Student: The target is the Obg domain of the GTPase Obg from Polaromonas sp.: MKFVDEAFIDIAAGDGGSGCVSFSHEKYKEFGGPNGGDGGRGGHVYAVADVNLNTLVDFRFSRRHEARNGQHGMGSDMFGAKGDDIILKMPVGTILTDAETGEVLFELLVPGEQVLIAKGGDGGFGNLRFKSSTNRAPRSKTPGWPGERKNLKLELKVL

The starting design is this minibinder: QEKPPEEMTERELSEEIYKKMREFIEEFEKGNSDKAEEILKKIMELSDELTEIRAKKARAMNQ

Predicted complex (target, then binder):
Amino acid sequence: MKFVDEAFIDIAAGDGGSGCVSFSHEKYKEFGGPNGGDGGRGGHVYAVADVNLNTLVDFRFSRRHEARNGQHGMGSDMFGAKGDDIILKMPVGTILTDAETGEVLFELLVPGEQVLIAKGGDGGFGNLRFKSSTNRAPRSKTPGWPGERKNLKLELKVL
Amino acid sequence: QEKPPEEMTERELSEEIYKKMREFIEEFEKGNSDKAEEILKKIMELSDELTEIRAKKARAMNQ
């Protein structure tokens, strides 16, 4: 098997947004029940096999590709907005290899095929999720989870 | 077995955060609040270190 083109890229899916700590107002109480919402997920990174491309040259000039982070949670159990995904167009026949391990991760062999190559991080929990019989006014939240990051070798296969 | 976070690579930190995240959710759904909170503290420690490593790498690339 011979390869006619190659590039190295660094991809980063977005991080999830953090959860929110928030409380409703209630009569005769300083704080009502917890109502902090979750953060939004980070944006995903996809690759798509594009029949109109026959070279990896654009990736040699643009090494970094980052999706947007998710937004933090809000009060009144409002979720943070998810981050925008990105789609990387590659020639049909592109092989994606983990540059750190040497493992082949993806093969774009079918025209129009779209694959998820880095998953955006989940949004964090708002304080509403921590409510229990023993903690009716929780002040805890979680951070958003980190998005996946990968260093990839792209190789265009020839028959 | 378990490395301190300051000795871990960026990739190791990210993988460990996801492992602890799955553990946290499992214990949280079981109602094991004390154990879940303990795991959350570890997640925060790992997240702080991951942020620091990424900041160091960003500064190095700007030099």

Tutor: All the structures and outcomes here are computed from modelled complexes, and none is measured.

Student: What does E to R at position 10, in the binder's first helix, do?

Tutor: It ranks worse than the start. E10 forms a salt bridge with the target's R149, and with arginine there the model finds no reliable binding arrangement. Facing one positive charge with another is a plausible cause.

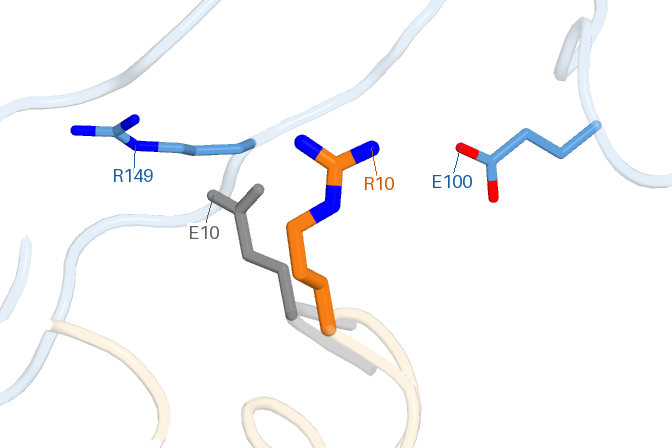
E to R at position 10 near the target's E100 and R149, with the old side chain gray, the new one orange and target residues blue. Dashes in these pictures mark polar contacts in a single prediction; the description keeps to bonds found in a majority of the models.

Student: And E to K at position 10, with M to A at position 44 in the second helix?

Tutor: This mutant also ranks worse, and its placement is again uncertain. It gives up both the acid that pairs with the target's R149 and the methionine resting against the target's P143. Either loss could matter.

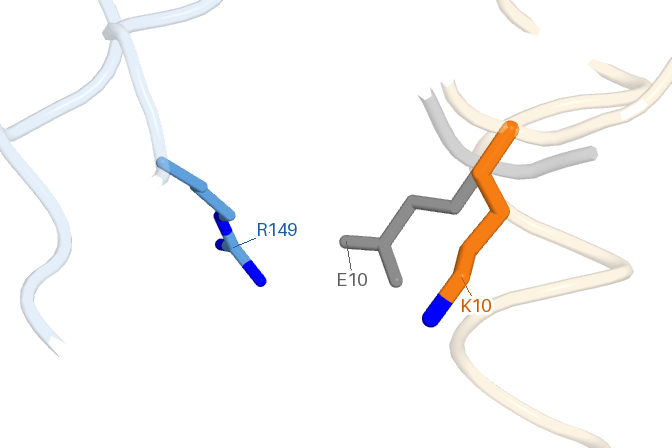
E to K at position 10, with the target's R149.

Student: What about R to K at position 11, in the first helix?

Tutor: That is predicted to be harmless, and the start remains the running best. R11 bridges to the target's D98 and E100, whereas lysine keeps the charge without a lasting contact. The binder's E37 gains a hydrogen bond to the target's S140. Those particular salt bridges seem dispensable.

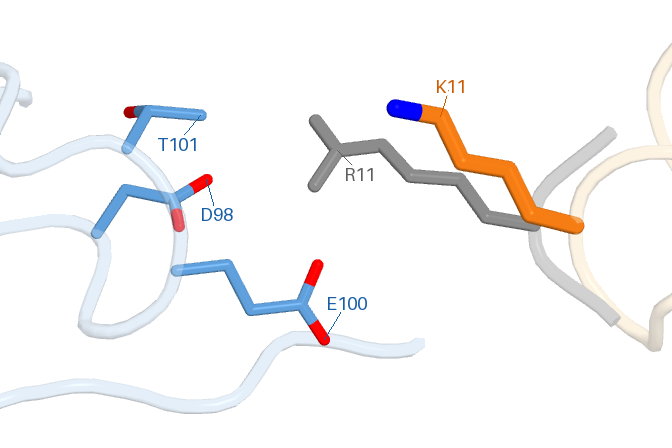
R to K at position 11, with the target's D98, E100 and T101.

Student: How does M to K at position 21, further along that helix, fare?

Tutor: It ranks far better and becomes the running best. Methionine lies against the target's W145. Lysine keeps that contact and adds a salt bridge to the target's D122, probably because its carbon chain suits the ring while its charged tip suits the acid. The binder's I17 also reaches W145, and E37 bonds to the target's S140.

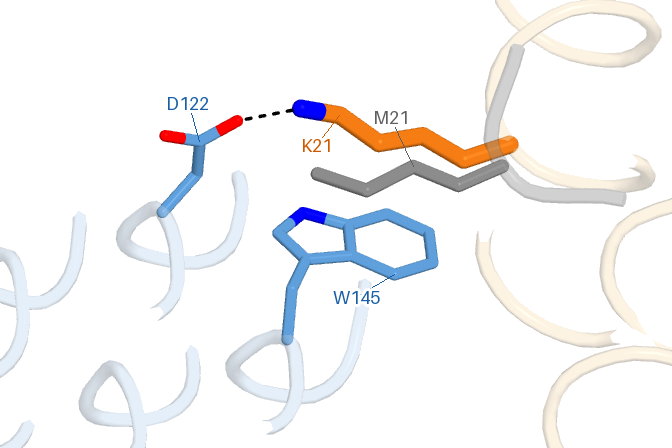
M to K at position 21, with the target's D122 and W145.

Student: With K21 in place, what about I to W at position 43, in the second helix?

Tutor: The swap is predicted to be very harmful. Isoleucine touches the target's P143 and W145, and tryptophan adds T142. However, the binder's I17 loses the target's W145, and its L40 loses the target's F130. The large ring may disturb the fit of its neighbours.

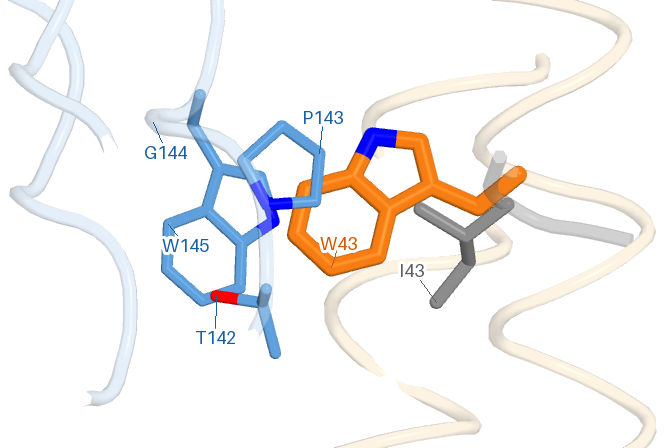
I to W at position 43, with the target's T142, P143, G144 and W145.

Student: And K to W at position 21?

Tutor: Far worse than the running best. Tryptophan contacts the target's T142 and W145 but cannot make the salt bridge to D122, and the binder's I17 and I43 both come away from W145. More nonpolar surface appears to be a poor substitute for the charge.

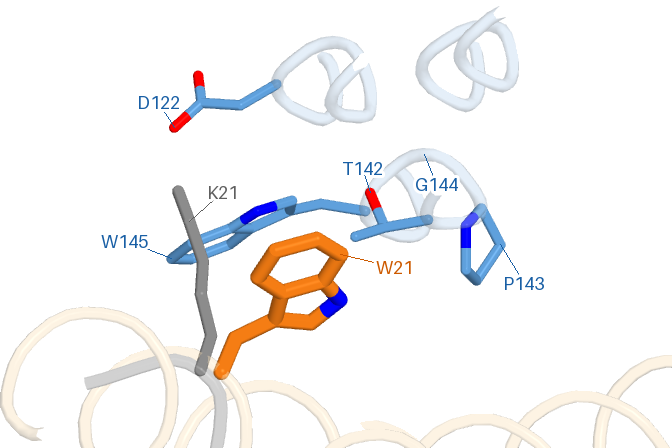
K to W at position 21, with the target's D122, T142 and W145.

Student: What happens with R to E at position 11?

Tutor: The mutant ranks worse. Glutamate loses arginine's bridges to the target's D98 and E100. Elsewhere, the binder's Y18 gains a hydrogen bond to the backbone of the target's D122, while E37 and L40 let go of the target's S140 and F130. Since lysine is tolerated without the bridges, the likelier problem is a negative charge near an acidic patch.

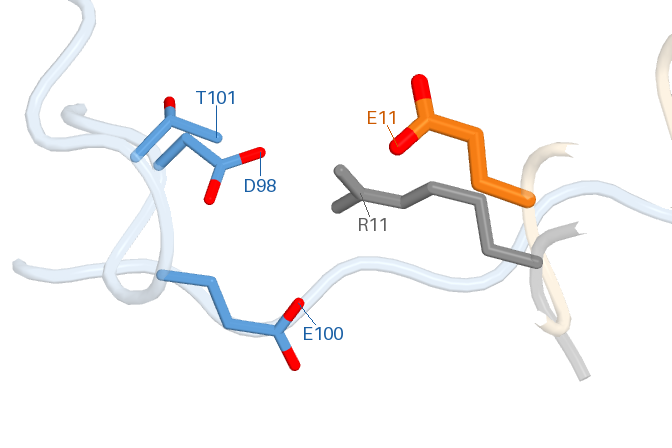
R to E at position 11, with the target's D98, E100 and T101.

Student: Suppose we combine E to Q at position 10 with I to Y at position 43.

Tutor: Together they rank far worse. Neutral glutamine drops the salt bridge to the target's R149. Tyrosine retains the target's P143 and W145 and adds a hydrogen bond to the backbone of G144. Both lost charge and added bulk are suspects, and this mutant cannot separate them.

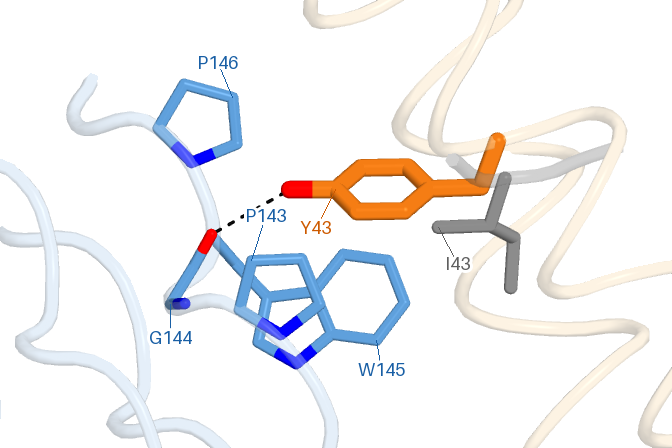
I to Y at position 43, with the target's P143, G144, W145 and P146.

Student: What about R to K at position 11 with L to A at position 40, in the second helix?

Tutor: The pair is predicted to be harmful. Lysine only grazes the target's E100. Leucine sits against the target's F130 and T142, while alanine just brushes K141 and T142. The binder's E37, M44 and S47 gain contacts, but evidently not enough. The lysine swap is harmless in the starting design, which points toward the missing leucine, though that swap is not tried alone.

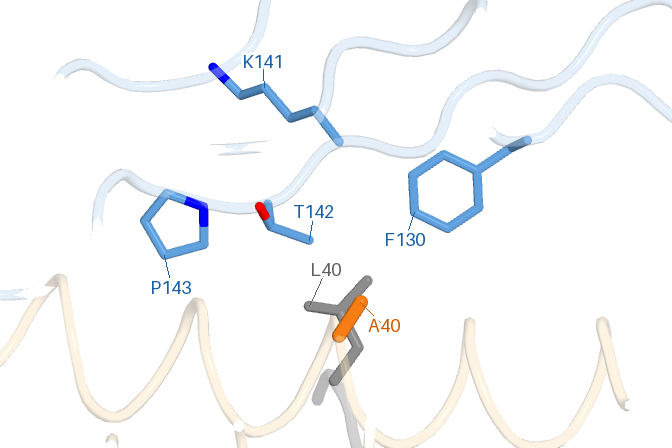
L to A at position 40, with the target's F130, K141, T142 and P143.

Student: How about I to Q at position 17, in the first helix?

Tutor: It ranks about level, so the running best stays. Isoleucine lies against the target's W145 and P146. Glutamine keeps P146 and makes a backbone hydrogen bond with W145. The binder's Y18 gains a bond to the target's D122 backbone, while F24 and F28 lose the target's T142 and F125, respectively. Gains and losses may cancel.

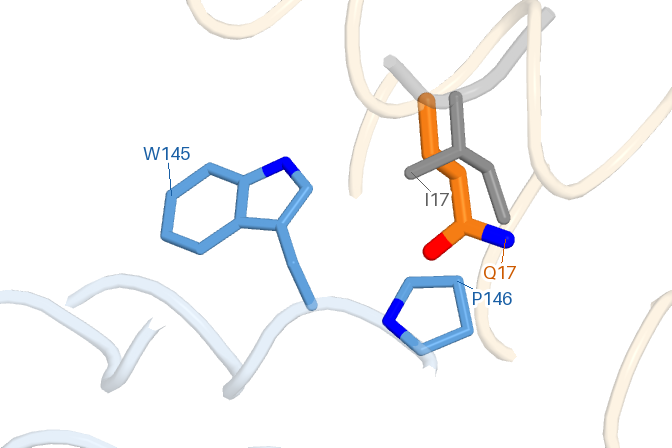
I to Q at position 17, with the target's W145 and P146.

Student: And S to M at position 47, in the second helix?

Tutor: This swap is predicted to be helpful, and it joins K21 in the running best. Serine hardly reaches the target's P143, whereas methionine settles against P143, W145 and P146. A long, flexible, nonpolar chain probably fills space beside these rings, outweighing the contact that the binder's L40 loses with the target's F130.

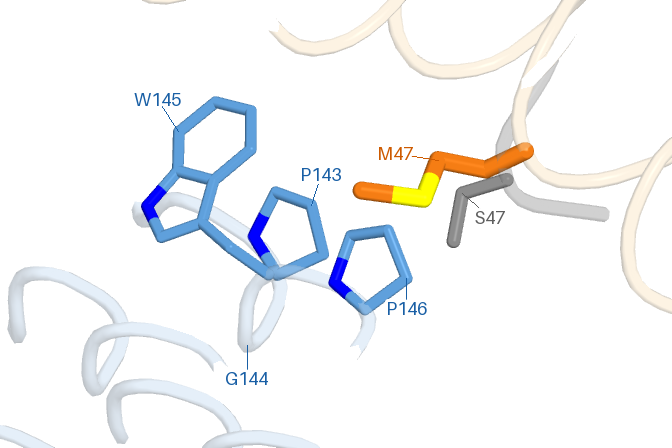
S to M at position 47, with the target's P143, G144, W145 and P146.

Student: What does K to Y at position 21 do?

Tutor: It ranks far worse. Tyrosine touches the target's W145 and even hydrogen bonds to D122, but the salt bridge is gone, as is the bond from the binder's E37 to the target's S140. A neutral hydroxyl apparently cannot stand in for lysine's charge.

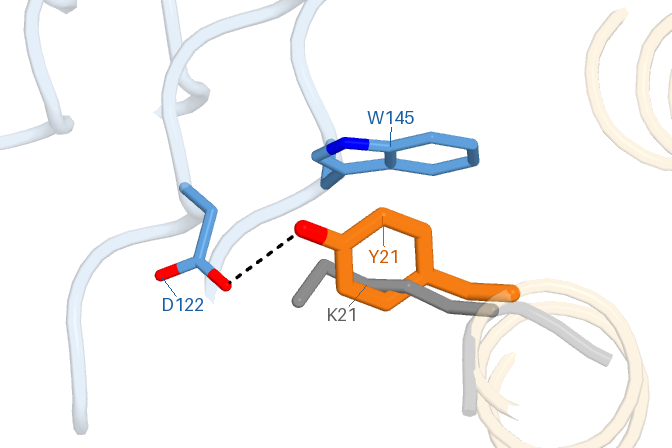
K to Y at position 21, with the target's D122 and W145.

Student: And R to W at position 54, late in the second helix?

Tutor: The prediction is that it is very harmful. R54 forms a salt bridge with the target's D15, hydrogen bonds to the backbone of G147 and lies against R149, despite their like charges. Tryptophan keeps only the R149 contact. The polar links seem worth much more than relief from that repulsion.

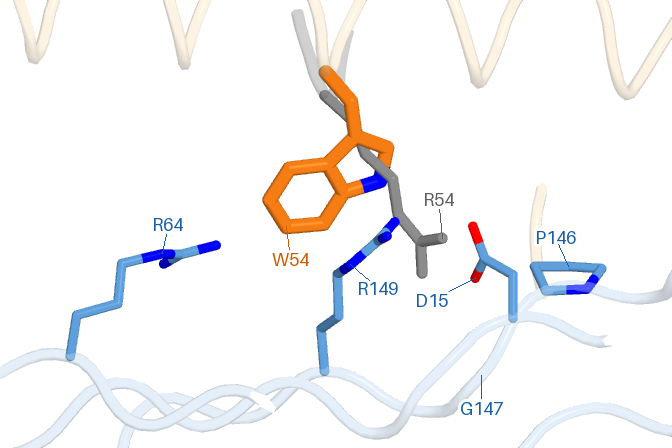
R to W at position 54, with the target's D15, G147 and R149.

Student: What about F to L at position 24 together with F to L at position 28, both in the first helix?

Tutor: The mutant ranks better and takes over as the running best. Position 24 keeps the target's F125 and F130 but loses T142, and position 28 keeps F130 but loses F125 and R129. Meanwhile, the binder's K21 reaches the target's F125, and its Y18 and S33 gain hydrogen bonds to the target's D122 backbone and S132. Smaller side chains may let the binder seat more comfortably, though neither swap can be credited alone.

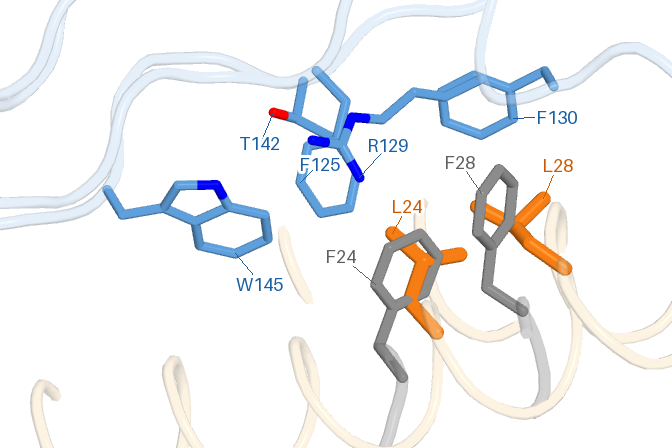
F to L at positions 24 and 28, with the target's F125, R129, F130 and T142.

Student: How does S to Y at position 33, early in the second helix, fare with M to A at position 47?

Tutor: That combination ranks worse. Tyrosine leans on the target's S132 instead of hydrogen bonding to it, and alanine loses methionine's hold on the target's P143 and W145. The result fits the earlier benefit of M47, but either swap could contribute.

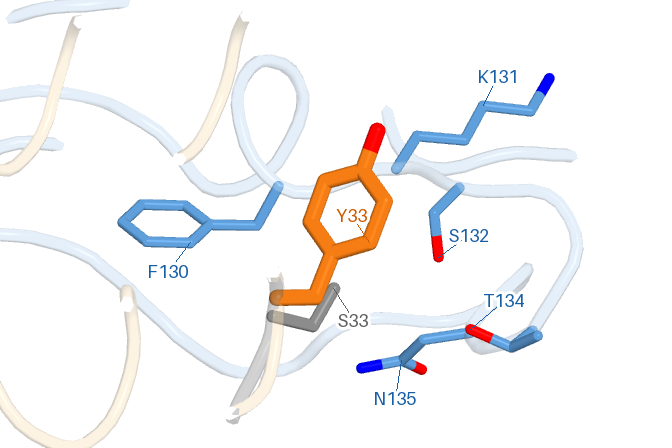
S to Y at position 33, with the target's F130, K131, S132, T134 and N135.

Student: And L to Y at position 28?

Tutor: It is predicted to be harmful. Both side chains touch the target's F130. The binder's Y18 adds a contact with the target's D122, but its S33 loses the hydrogen bond to the target's S132. The larger ring may shift that end of the binder, although the contacts give only a weak clue.

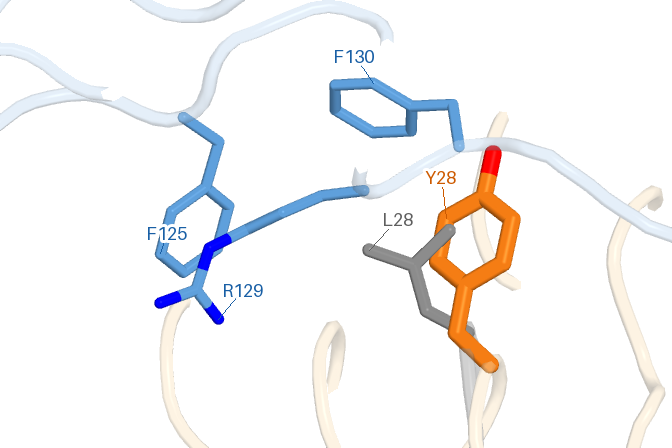
L to Y at position 28, with the target's F125, R129 and F130.

Student: What happens with R to E at position 54?

Tutor: The mutant ranks far worse. Glutamate makes a salt bridge with the target's R149, but gives up arginine's links to D15 and the G147 backbone. Tryptophan loses those same links, which suggests that they are what this position needs.

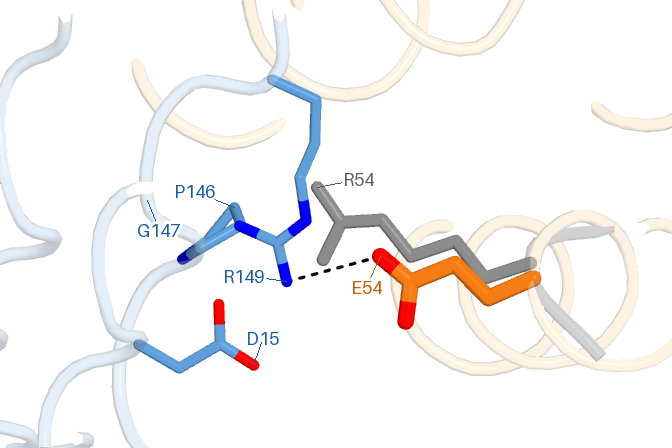
R to E at position 54, with the target's D15, G147 and R149.

Student: And K to M at position 21, restoring the original residue?

Tutor: Going back is predicted to be very harmful. Methionine keeps the target's W145 but loses D122 and F125, and the binder's M47 slips off W145. Methionine, tryptophan and tyrosine all touch W145 and all rank far below lysine, so the salt bridge is the likely difference.

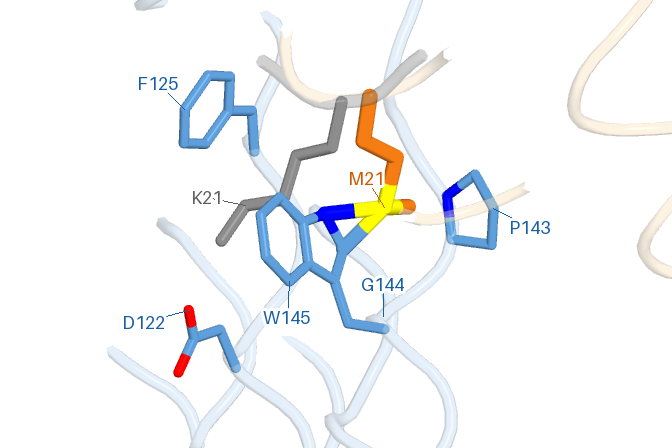
K to M at position 21, with the target's D122, F125 and W145.

Student: What about I to M at position 25, in the first helix?

Tutor: It is predicted to be harmless, leaving the running best unchanged. Either side chain rests against the target's F125, so this spot seems to accept both a branched and a straight nonpolar chain.

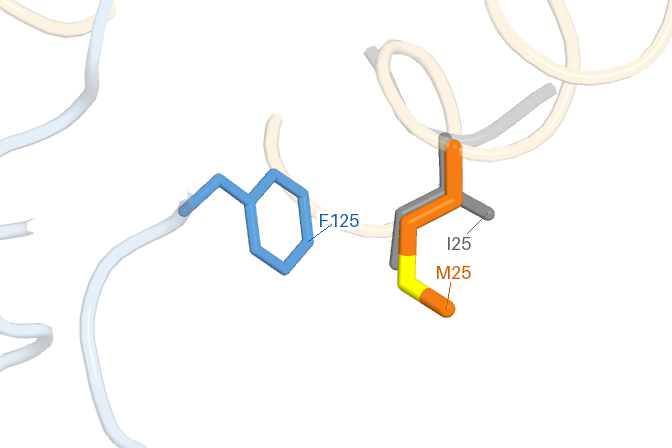
I to M at position 25, with the target's F125.

Student: Which design is best overall?

Tutor: The one carrying K21, L24, L28 and M47, which ranks far better than the start and has a confidently predicted interface: QEKPPEEMTERELSEEIYKKKRELIEELEKGNSDKAEEILKKIMELMDELTEIRAKKARAMNQ

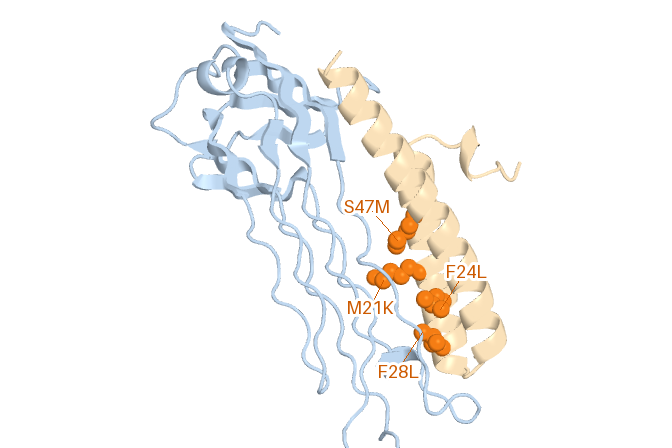
The whole final complex, with the target pale blue, the binder pale orange and the side chains that differ from the start as orange spheres.

Student: So what does this target want from a binder?

Tutor: Above all, the predictions favor two positive side chains: lysine at position 21, pairing with the target's D122 while lying along W145, and arginine at position 54, reaching the target's D15 and G147 backbone.

They also favor moderately sized nonpolar residues. The binder's M47, with I17, Y18, I43, M44 and L50, covers the target's loop from P143 to P146, while L24, I25, L28 and L40 cover the target's F125 and F130. Position 17 tolerates glutamine, position 25 methionine and position 11 lysine. E10 seems worth keeping, as every mutant replacing it ranks worse, although its salt bridge is not among the final contacts.

The predictions disfavor losing the positive charge at 21 or 54, an acid at 11, tyrosine at 28 and tryptophan at 43. Alanine at 40 or 47 also looks unfavorable, though that evidence comes only from paired swaps.